Client: The target is a flavodoxin-like domain-containing protein from Beggiatoa, and the binder is a nanobody. Residues are numbered sequentially along each chain.
Target sequence: MKKKVLITYASRAGSTQGIAQAIGEVFVRHEADVEVRFILDIKDIQTYDIVIIGSPIRDMAWLPEAIRFINIQQQALKHKKVAYFIVGMTLRENTPENCETALHVLDPIKQILQPIDIGLFAGALLRDKRLKFIWWFIAKITGLPDGDFRNFHLVREWADQLAKRLLQEESVPNIAEVSTLQTEK
Starting binder, the first template: QVQLQESGGGLVQAGGSLRLSCATSTHTFSLAAMAWFRQAPGKEREFVAVLYSISGYTDYANSVKNRFTISRDNAKNTVYLQMNSLKPEDTAVYYCAANDRVVRGSNSDKYDNWGQGTQVTVSS

A model of the two together, with the target as the first chain:
Amino acid sequence: MKKKVLITYASRAGSTQGIAQAIGEVFVRHEADVEVRFILDIKDIQTYDIVIIGSPIRDMAWLPEAIRFINIQQQALKHKKVAYFIVGMTLRENTPENCETALHVLDPIKQILQPIDIGLFAGALLRDKRLKFIWWFIAKITGLPDGDFRNFHLVREWADQLAKRLLQEESVPNIAEVSTLQTEK
Amino acid sequence: QVQLQESGGGLVQAGGSLRLSCATSTHTFSLAAMAWFRQAPGKEREFVAVLYSISGYTDYANSVKNRFTISRDNAKNTVYLQMNSLKPEDTAVYYCAANDRVVRGSNSDKYDNWGQGTQVTVSS
């Protein structure tokens, strides 16, 4: 009797997909029945026991389709184990300010559904090598760094700890000080 | 659509080795799961091995564990199945399969892309 796990994500530039897939690979290793799906492809979540939902930050918010998914599915999600993950370029520097800014993106969503855990991960500016001059020009004008800052070791470690907690019955009582929004200071 | 083409099959004596190749028409980074399945005459298609792209995690059917190794060469957009210590019961058509999303590797119904197969025959 394997737990059914949905890992779903919103994305624009594709960096969030790789993080979602890495999480999925960890849950496969824990012998869960895993599906990793783009969020707009999901119609029905009734069969899943665990739902992990992620989005990049754009304009100080999660993408609208991620917010919409939670609104539409909130009654079903209330009966499931739910975790979130956030992808942002500012998270390549894990300062308290950057983490707090990223976590505030979730304020509207927490009013709808509180997660068991939240992952905070750096993203990437993935560029087409055939357009190298265009990316050089953009970086020169904007000052934004180019490259892949994703730390898949951190993603896999977070997912491994999450899988250990969520694939056990009644795992909630082991509230520890891990990277979560609800451990307030 | 990803196109997959297997090669390297043939006739081999028991105890021998073969390496199967699966050439892909696209970059392997678009393939989240890459797998081998096989089908003997009159039997259902069965799982052999899977490789997941991000972590490199692999898994195998019990019947081939420690004898078969799945691997990849991203520069050549190719997935391999190294088959050692071959037995007559390994005789089958071997299929390469791939998917652009993570799925449970042994679930053949979840793979969107399949090759045409290559015959492996192991004689006594």
The structures and binding changes discussed here are all computed by a model; none has been observed in an experiment.

Client: The first variant is M34L/D100G, with one mutation in CDR1 and one in CDR3. What happens?

Consultant: It is expected to reduce affinity greatly, so the template stays as it is. In the template, the backbone of binder Asp100 hydrogen-bonds to target Gln21, while Met34 has no steady target contact. The model cannot place the variant with confidence, so its new contacts are unknown. Glycine's added flexibility may disturb CDR3, but M34L changes too, and neither mutation can be blamed alone.

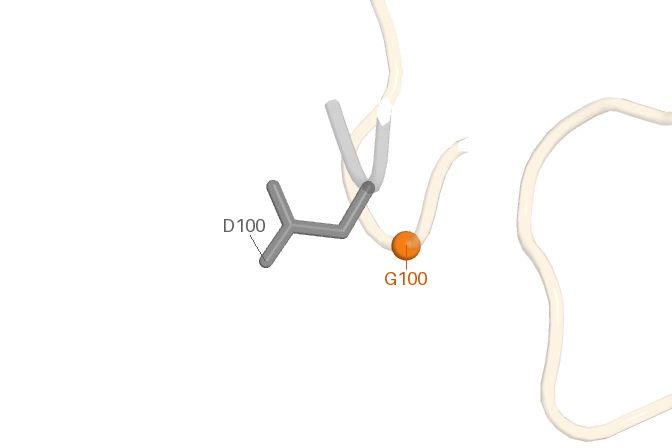
Close-up of D100G, old side chain gray and new one orange; no target residue is close enough to be drawn. Each close-up shows one of several predicted models, with close polar atoms joined by dashes; the text follows the consensus of the predictions, so the two can differ.

Client: Next, three CDR3 mutations together: R101Q/S106D/N107R. One positive charge goes, another arrives, and a negative one joins them.

Consultant: This variant is expected to enhance affinity, and all three mutations carry forward. Binder Arg101 sits near target Arg37, like charge facing like. Gln101 instead hydrogen-bonds to target Tyr9 and Gln21 and packs against Val36. Relief from that repulsion is a plausible reason. Asp106 only grazes target Lys2, and Arg107 has no steady contact. Elsewhere, binder Arg104 gains a salt bridge with target Asp33, and Val102 a backbone hydrogen bond to Gln21. The three mutations still share the credit.

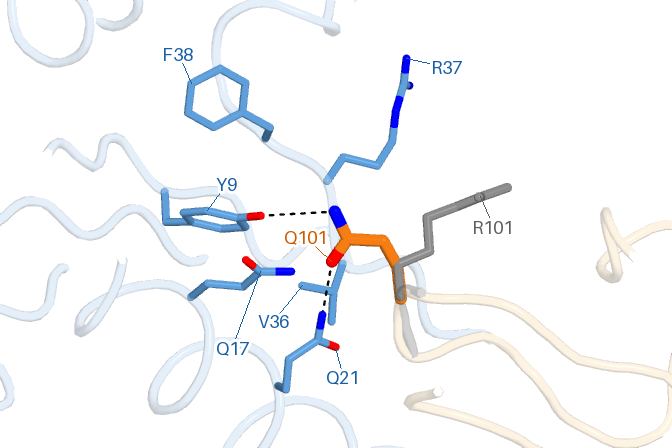
Close-up of R101Q with target residues Tyr9, Gln17, Gln21, Val36, Arg37 and Phe38.

Client: Now a single mutation in CDR2, S55D, which swaps a small polar side chain for a charged one.

Consultant: It is expected to reduce affinity greatly, and the template keeps Ser55. Both the backbone and the side chain of Ser55 hydrogen-bond to target Glu25. Asp55 keeps the backbone bond and gains a salt bridge with target Arg29, but its negative charge now lies close to that of Glu25. The likely reading is that this repulsion outweighs the new salt bridge. Gln101 also loses its hydrogen bond to Gln21.

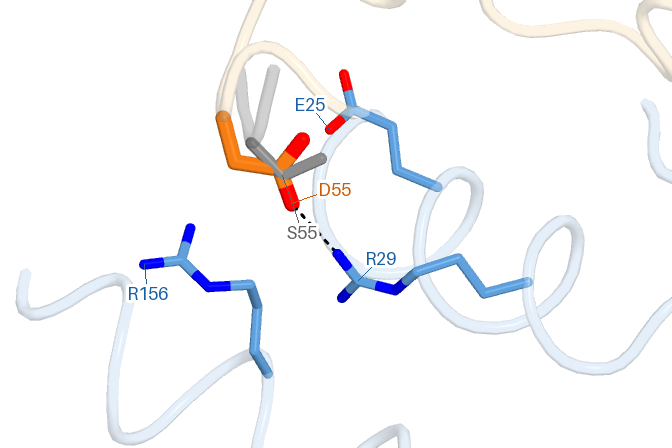
Close-up of S55D with target residues Glu25, Arg29 and Arg156.

Client: What about F29D/S108R, an acid in CDR1 and a base in CDR3?

Consultant: Affinity is expected to improve, and both mutations join the template. Neither position touches the target steadily, before or after. The visible change is at binder Arg107, which now forms a salt bridge with target Asp33, while Ile54 gives up its packing on Glu25. The extra salt bridge may help, but the contacts don't show how these two mutations bring it about, or which matters more.

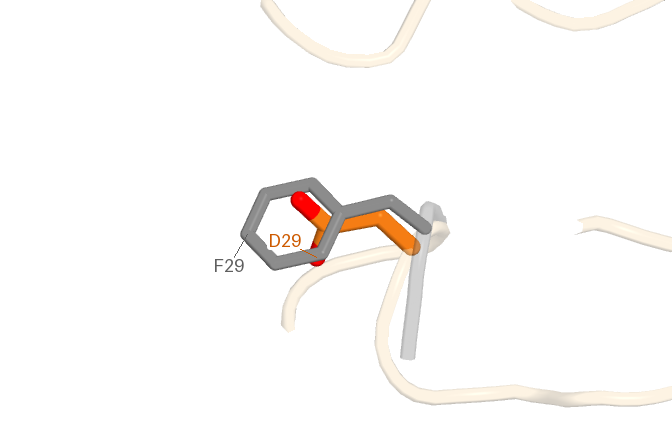
Close-up of F29D; no target residue is close enough to be drawn.

Client: The next variant is A32G/Y52F/S55D, spread over CDR1 and CDR2.

Consultant: A large loss of affinity is expected, and none of the three is kept. In the template, Tyr52 packs on target Glu25 and Val28, Ser55 hydrogen-bonds to Glu25, and Ala32 sits at the edge of Gln21 and Glu25. No reliable placement emerges for the variant. S55D is costly by itself, probably through its charge beside Glu25, so this result says little about A32G or Y52F.

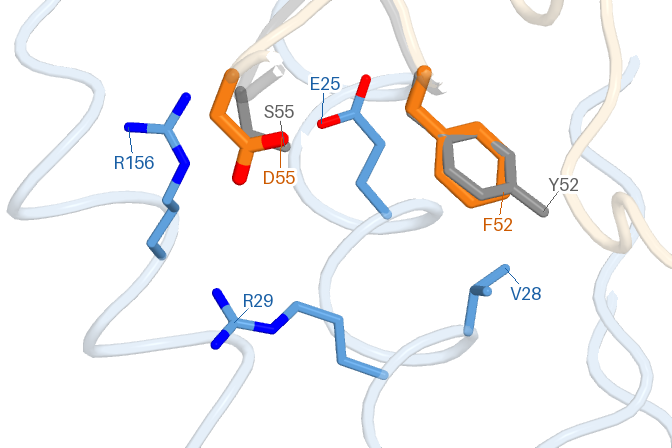
Close-up of Y52F and S55D, the variant laid onto the earlier design's pose, with target residues Glu25, Val28, Arg29 and Arg156.

Client: Y52F returns, this time paired with Q101G: one mutation in CDR2, one in CDR3.

Consultant: This pair, too, is expected to reduce affinity greatly, and the template is unchanged. Gln101 hydrogen-bonds to target Tyr9 and Gln21 and packs on Val36; glycine has no side chain to do any of that. Phenylalanine keeps the ring of Tyr52 but drops its hydroxyl. Losing the glutamine's contacts is a reasonable suspect, though the pose is uncertain and the mutations are not separated.

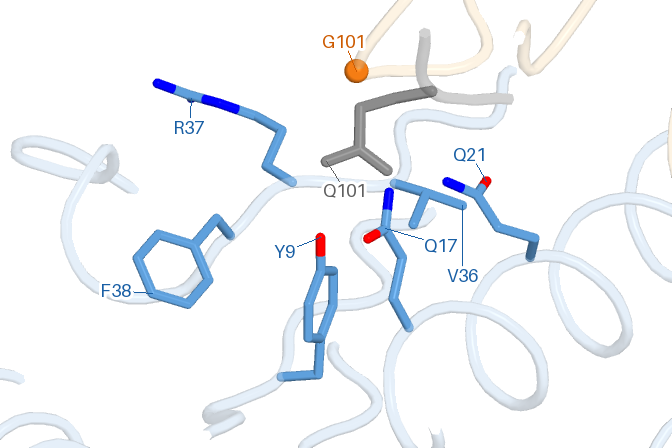
Close-up of Q101G, the variant laid onto the earlier design's pose, with target residues Tyr9, Gln17, Gln21, Val36, Arg37 and Phe38.

Client: R104Y comes alone, replacing a long positive side chain in CDR3 with an aromatic one.

Consultant: It is expected to reduce affinity greatly, so Arg104 stays. That arginine packs on target Lys2 and Asp33, forms a salt bridge with Asp33, and shares a backbone-to-backbone hydrogen bond with Val34. It does all this despite the like charge of Lys2 nearby. Tyrosine cannot supply the positive charge that Asp33 attracts, which probably explains much of the loss. The model offers no dependable pose for the variant.

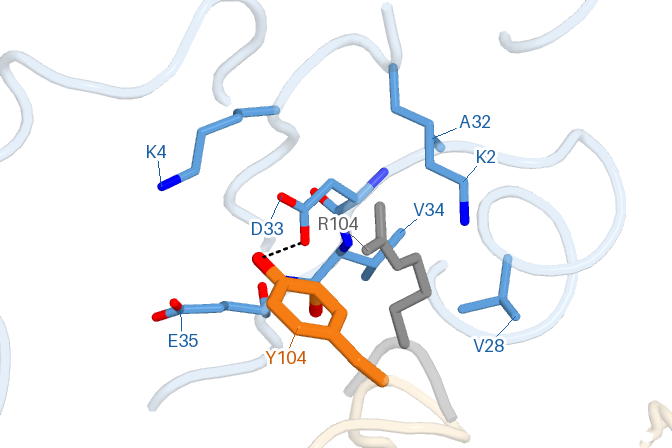
Close-up of R104Y with target residues Lys2, Lys4, Val28, Ala32, Asp33, Val34 and Glu35.

Client: S55D/Y57L changes two CDR2 positions, adding a charge and removing an aromatic ring.

Consultant: Affinity is expected to fall greatly, and both original residues remain. Ser55 hydrogen-bonds to target Glu25, and Tyr57 packs on target Arg29. The variant's own contacts can't be read with confidence. The acid near Glu25 is again a likely problem, since S55D alone is already harmful; any added cost of Y57L stays hidden.

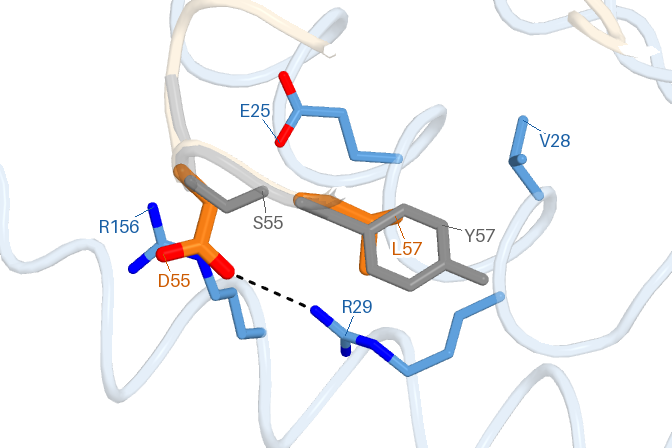
Close-up of S55D and Y57L with target residues Glu25, Val28, Arg29 and Arg156.

Client: D29S/M34L/Q101Y makes two changes in CDR1 and puts an aromatic ring at position 101.

Consultant: This variant is expected to reduce affinity greatly, and the template holds. Tyr101 packs on target Arg37 but loses the hydrogen bonds to Tyr9 and Gln21 and the packing on Val36 that Gln101 provides. Around it, Ile54 lets go of Gly18 and Gln21 while regaining Glu25, and Val102 loses its backbone bond to Gln21. The bulkier ring may not fit where glutamine does. Positions 29 and 34 make no steady contact either way, but their share is untested.

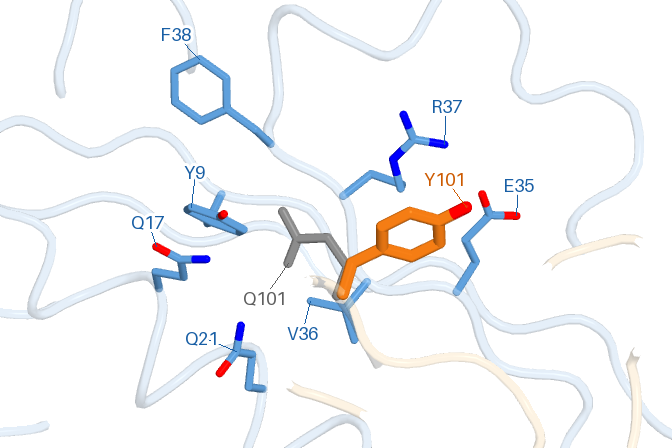
Close-up of Q101Y with target residues Tyr9, Gln17, Gln21, Glu35, Val36, Arg37 and Phe38.

Client: Y52A/Q101S trims two side chains at once, one in CDR2 and one in CDR3.

Consultant: A large reduction in affinity is expected, and neither mutation is adopted. Tyr52 packs on target Glu25 and Val28, while Gln101 reaches Tyr9, Gln21 and Val36. Alanine and serine are much smaller, so lost contact surface is the probable cause. With no confident pose and two changes, the loss can't be divided between them.

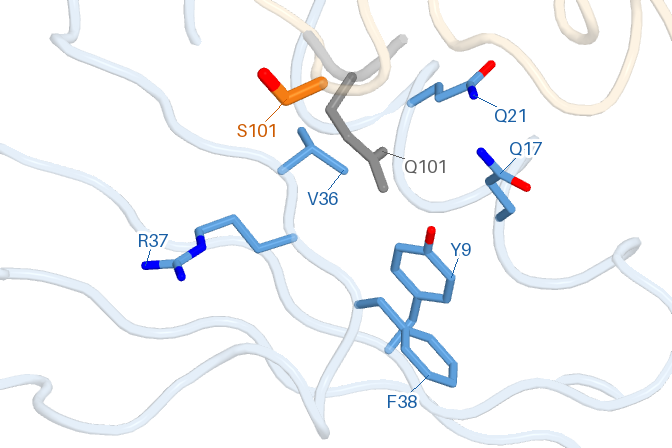
Close-up of Q101S with target residues Tyr9, Gln17, Gln21, Val36, Arg37 and Phe38.

Client: Y57F/V102S removes a hydroxyl in CDR2 and makes a greasy CDR3 position polar.

Consultant: It is expected to reduce affinity greatly; Tyr57 and Val102 stay. Val102 packs on target Gln21, Gly24, Glu25 and Val36, and its backbone hydrogen-bonds to Gln21 and Val36. Tyr57 packs on Arg29. Serine offers less nonpolar surface, so weaker packing at 102 is a fair inference, but the variant's placement is unsure and Y57F may contribute.

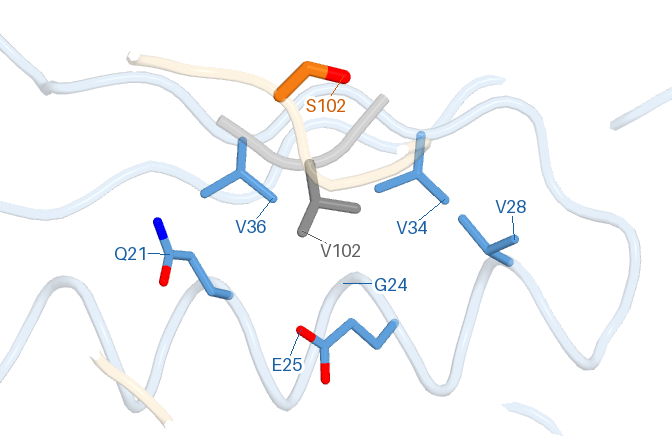
Close-up of V102S with target residues Gln21, Gly24, Glu25, Val28, Val34 and Val36.

Client: Y52R/R104H puts a positive charge in CDR2 and swaps arginine for histidine in CDR3.

Consultant: The model expects a large loss of affinity, and the template is kept. Arg104 holds target Asp33 by a salt bridge, and Tyr52 packs on Glu25 and Val28. Histidine is shorter and usually mostly uncharged, so it probably serves Asp33 less well. Arginine at 52 might be expected to suit Glu25, yet the pair still fails to give a trustworthy pose, and the two effects remain tangled.

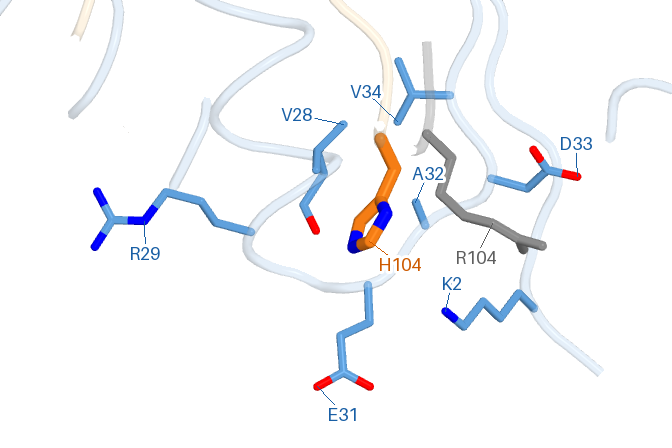
Close-up of R104H, the variant laid onto the earlier design's pose, with target residues Lys2, Val28, Arg29, Glu31, Ala32, Asp33 and Val34.

Client: I54V/Y57S shortens two CDR2 side chains, the first only slightly.

Consultant: Affinity is expected to drop greatly, so Ile54 and Tyr57 remain. Val54 still packs on target Gln21 and Ala22, adds Phe152, loses Gly18, and keeps its backbone bond to Glu25. Ser57 only skims Glu25, whereas Tyr57 packs on Arg29. Arg104 also loses its listed contacts with Asp33 and Val34. The missing ring at 57 is the more obvious local loss, though the variant doesn't isolate it.

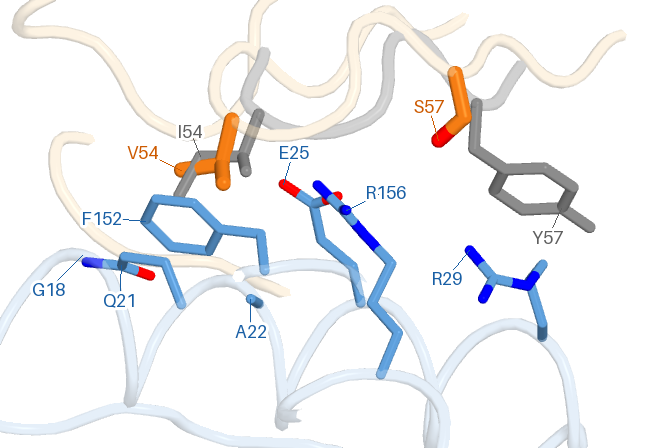
Close-up of I54V and Y57S with target residues Gly18, Gln21, Ala22, Glu25, Arg29, Phe152 and Arg156.

Client: Position 54 comes up again with I54S alone, a small polar residue in place of a greasy one.

Consultant: This mutation is expected to enhance affinity and becomes part of the template. Ile54 packs on target Gly18, Gln21 and Ala22. Ser54 gives that up, but its side chain hydrogen-bonds to target Arg156, its backbone bonds to both Glu25 and Arg156, and it packs on Glu25. A polar residue probably suits these charged neighbours better. Elsewhere, Ala32 packs on Gln21 and Gln101 on Tyr9, while Asp100 loses its backbone bond to Gln21.

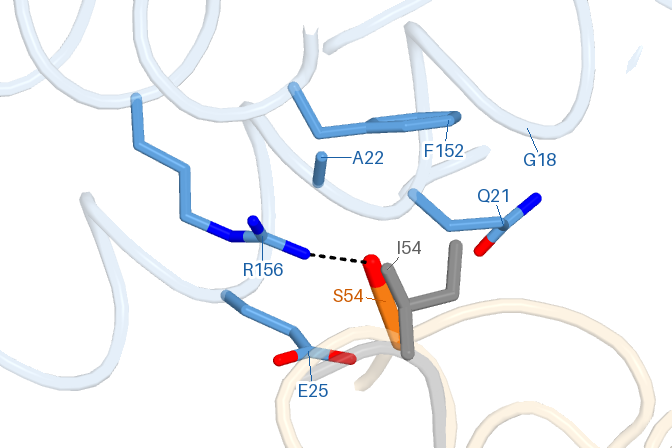
Close-up of I54S with target residues Gly18, Gln21, Ala22, Glu25, Phe152 and Arg156.

Client: H27F/A32M makes two CDR1 positions larger and greasier.

Consultant: It is expected to reduce affinity, though less severely than many of the earlier variants, and it is not carried forward. Position 27 has no steady target contact before or after, and position 32 packs on target Gln21 in both cases. The listed contacts therefore don't explain the loss.

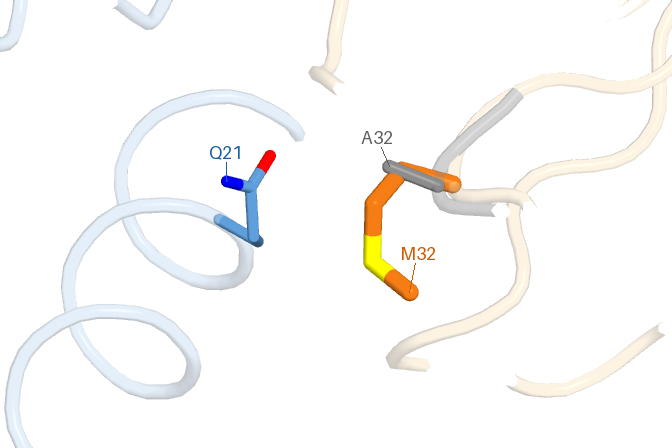
Close-up of A32M with target residue Gln21.

Client: A33V/D109E adds a little bulk in CDR1 and lengthens an acid in CDR3, keeping its charge.

Consultant: Affinity is expected to improve, and both mutations enter the template. Neither residue touches the target steadily. Nearby, however, the side chain of Arg104 hydrogen-bonds to the backbone of target Glu31, and Lys110 gains a salt bridge with target Asp33. Those contacts may account for the gain, but how the two mutations lead to them, and which one matters, is not shown.

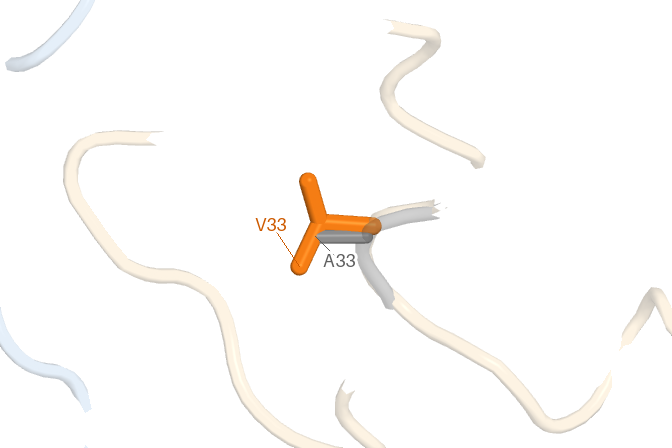
Close-up of A33V; no target residue is close enough to be drawn.

Client: And S55Y/Y57Q, which moves the aromatic ring from one CDR2 position to another?

Consultant: It is expected to reduce affinity greatly, and the template keeps Ser55 and Tyr57. Tyr55 retains the backbone bond to target Glu25, packs on Glu25, Val26 and Arg156, and hydrogen-bonds to Arg156. It loses the serine side chain's bond to Glu25, and Ser54 loses its backbone bond to Arg156. Gln57 still packs on Arg29. The larger ring may crowd out Ser54, but the contacts alone don't explain so large a loss.

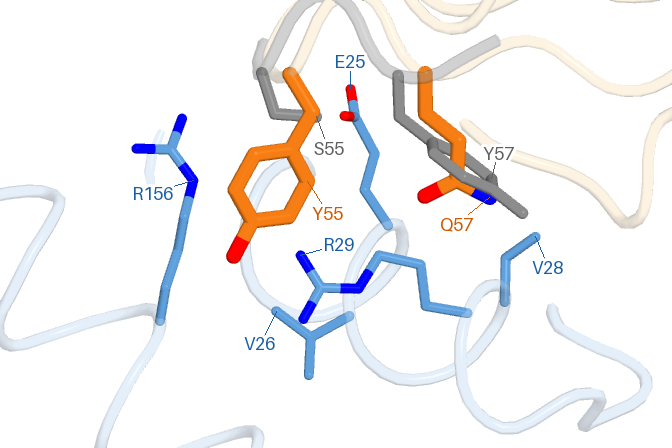
Close-up of S55Y and Y57Q with target residues Glu25, Val26, Val28, Arg29 and Arg156.

Client: Which design stands as the best, and what does this target want from a binder?

Consultant: The best is the template carrying R101Q/S106D/N107R, F29D/S108R, I54S and A33V/D109E, expected to bind far more strongly than the starting design.
Best design: QVQLQESGGGLVQAGGSLRLSCATSTHTDSLAVMAWFRQAPGKEREFVAVLYSSSGYTDYANSVKNRFTISRDNAKNTVYLQMNSLKPEDTAVYYCAANDQVVRGDRREKYDNWGQGTQVTVSS

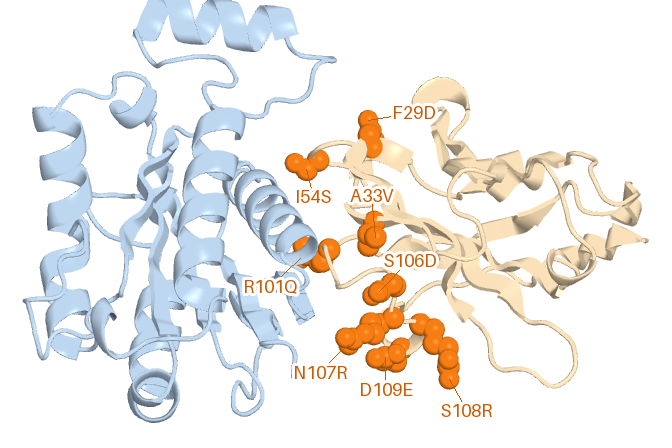
The whole final complex, target pale blue and binder pale orange, with the side chains that differ from the start as orange spheres.

Consultant: In CDR2, the predictions favor small polar residues facing target Glu25 and Arg156. Serine at 54 beats isoleucine on its own evidence. Serine at 55 is best left alone: aspartate there is harmful by itself, and tyrosine fails alongside Y57Q. Tyrosines at 52 and 57 pack on Glu25 and Val28, and on Arg29. Every variant replacing either one does badly, but always with another mutation, so keeping them is prudent rather than proven.

In CDR3, position 101 favors a side chain that can both hydrogen-bond and pack, reaching Tyr9, Gln21 and Val36. Glutamine does this; arginine lies near Arg37, and glycine, serine and tyrosine all appear in losing combinations. Position 102 seems to want a nonpolar residue such as valine, though serine is tested only with Y57F. Positive charge suits the acidic stretch around Asp33 and Glu35: Arg104, Arg107 and Lys110 serve it in the final design. Replacing Arg104 with tyrosine alone is costly.

What to avoid is negative charge beside Glu25, positive charge beside Arg37, and the loss of Arg104. Positions without target contact still deserve attention, since F29D/S108R and A33V/D109E are both expected to help for reasons the contacts only partly reveal.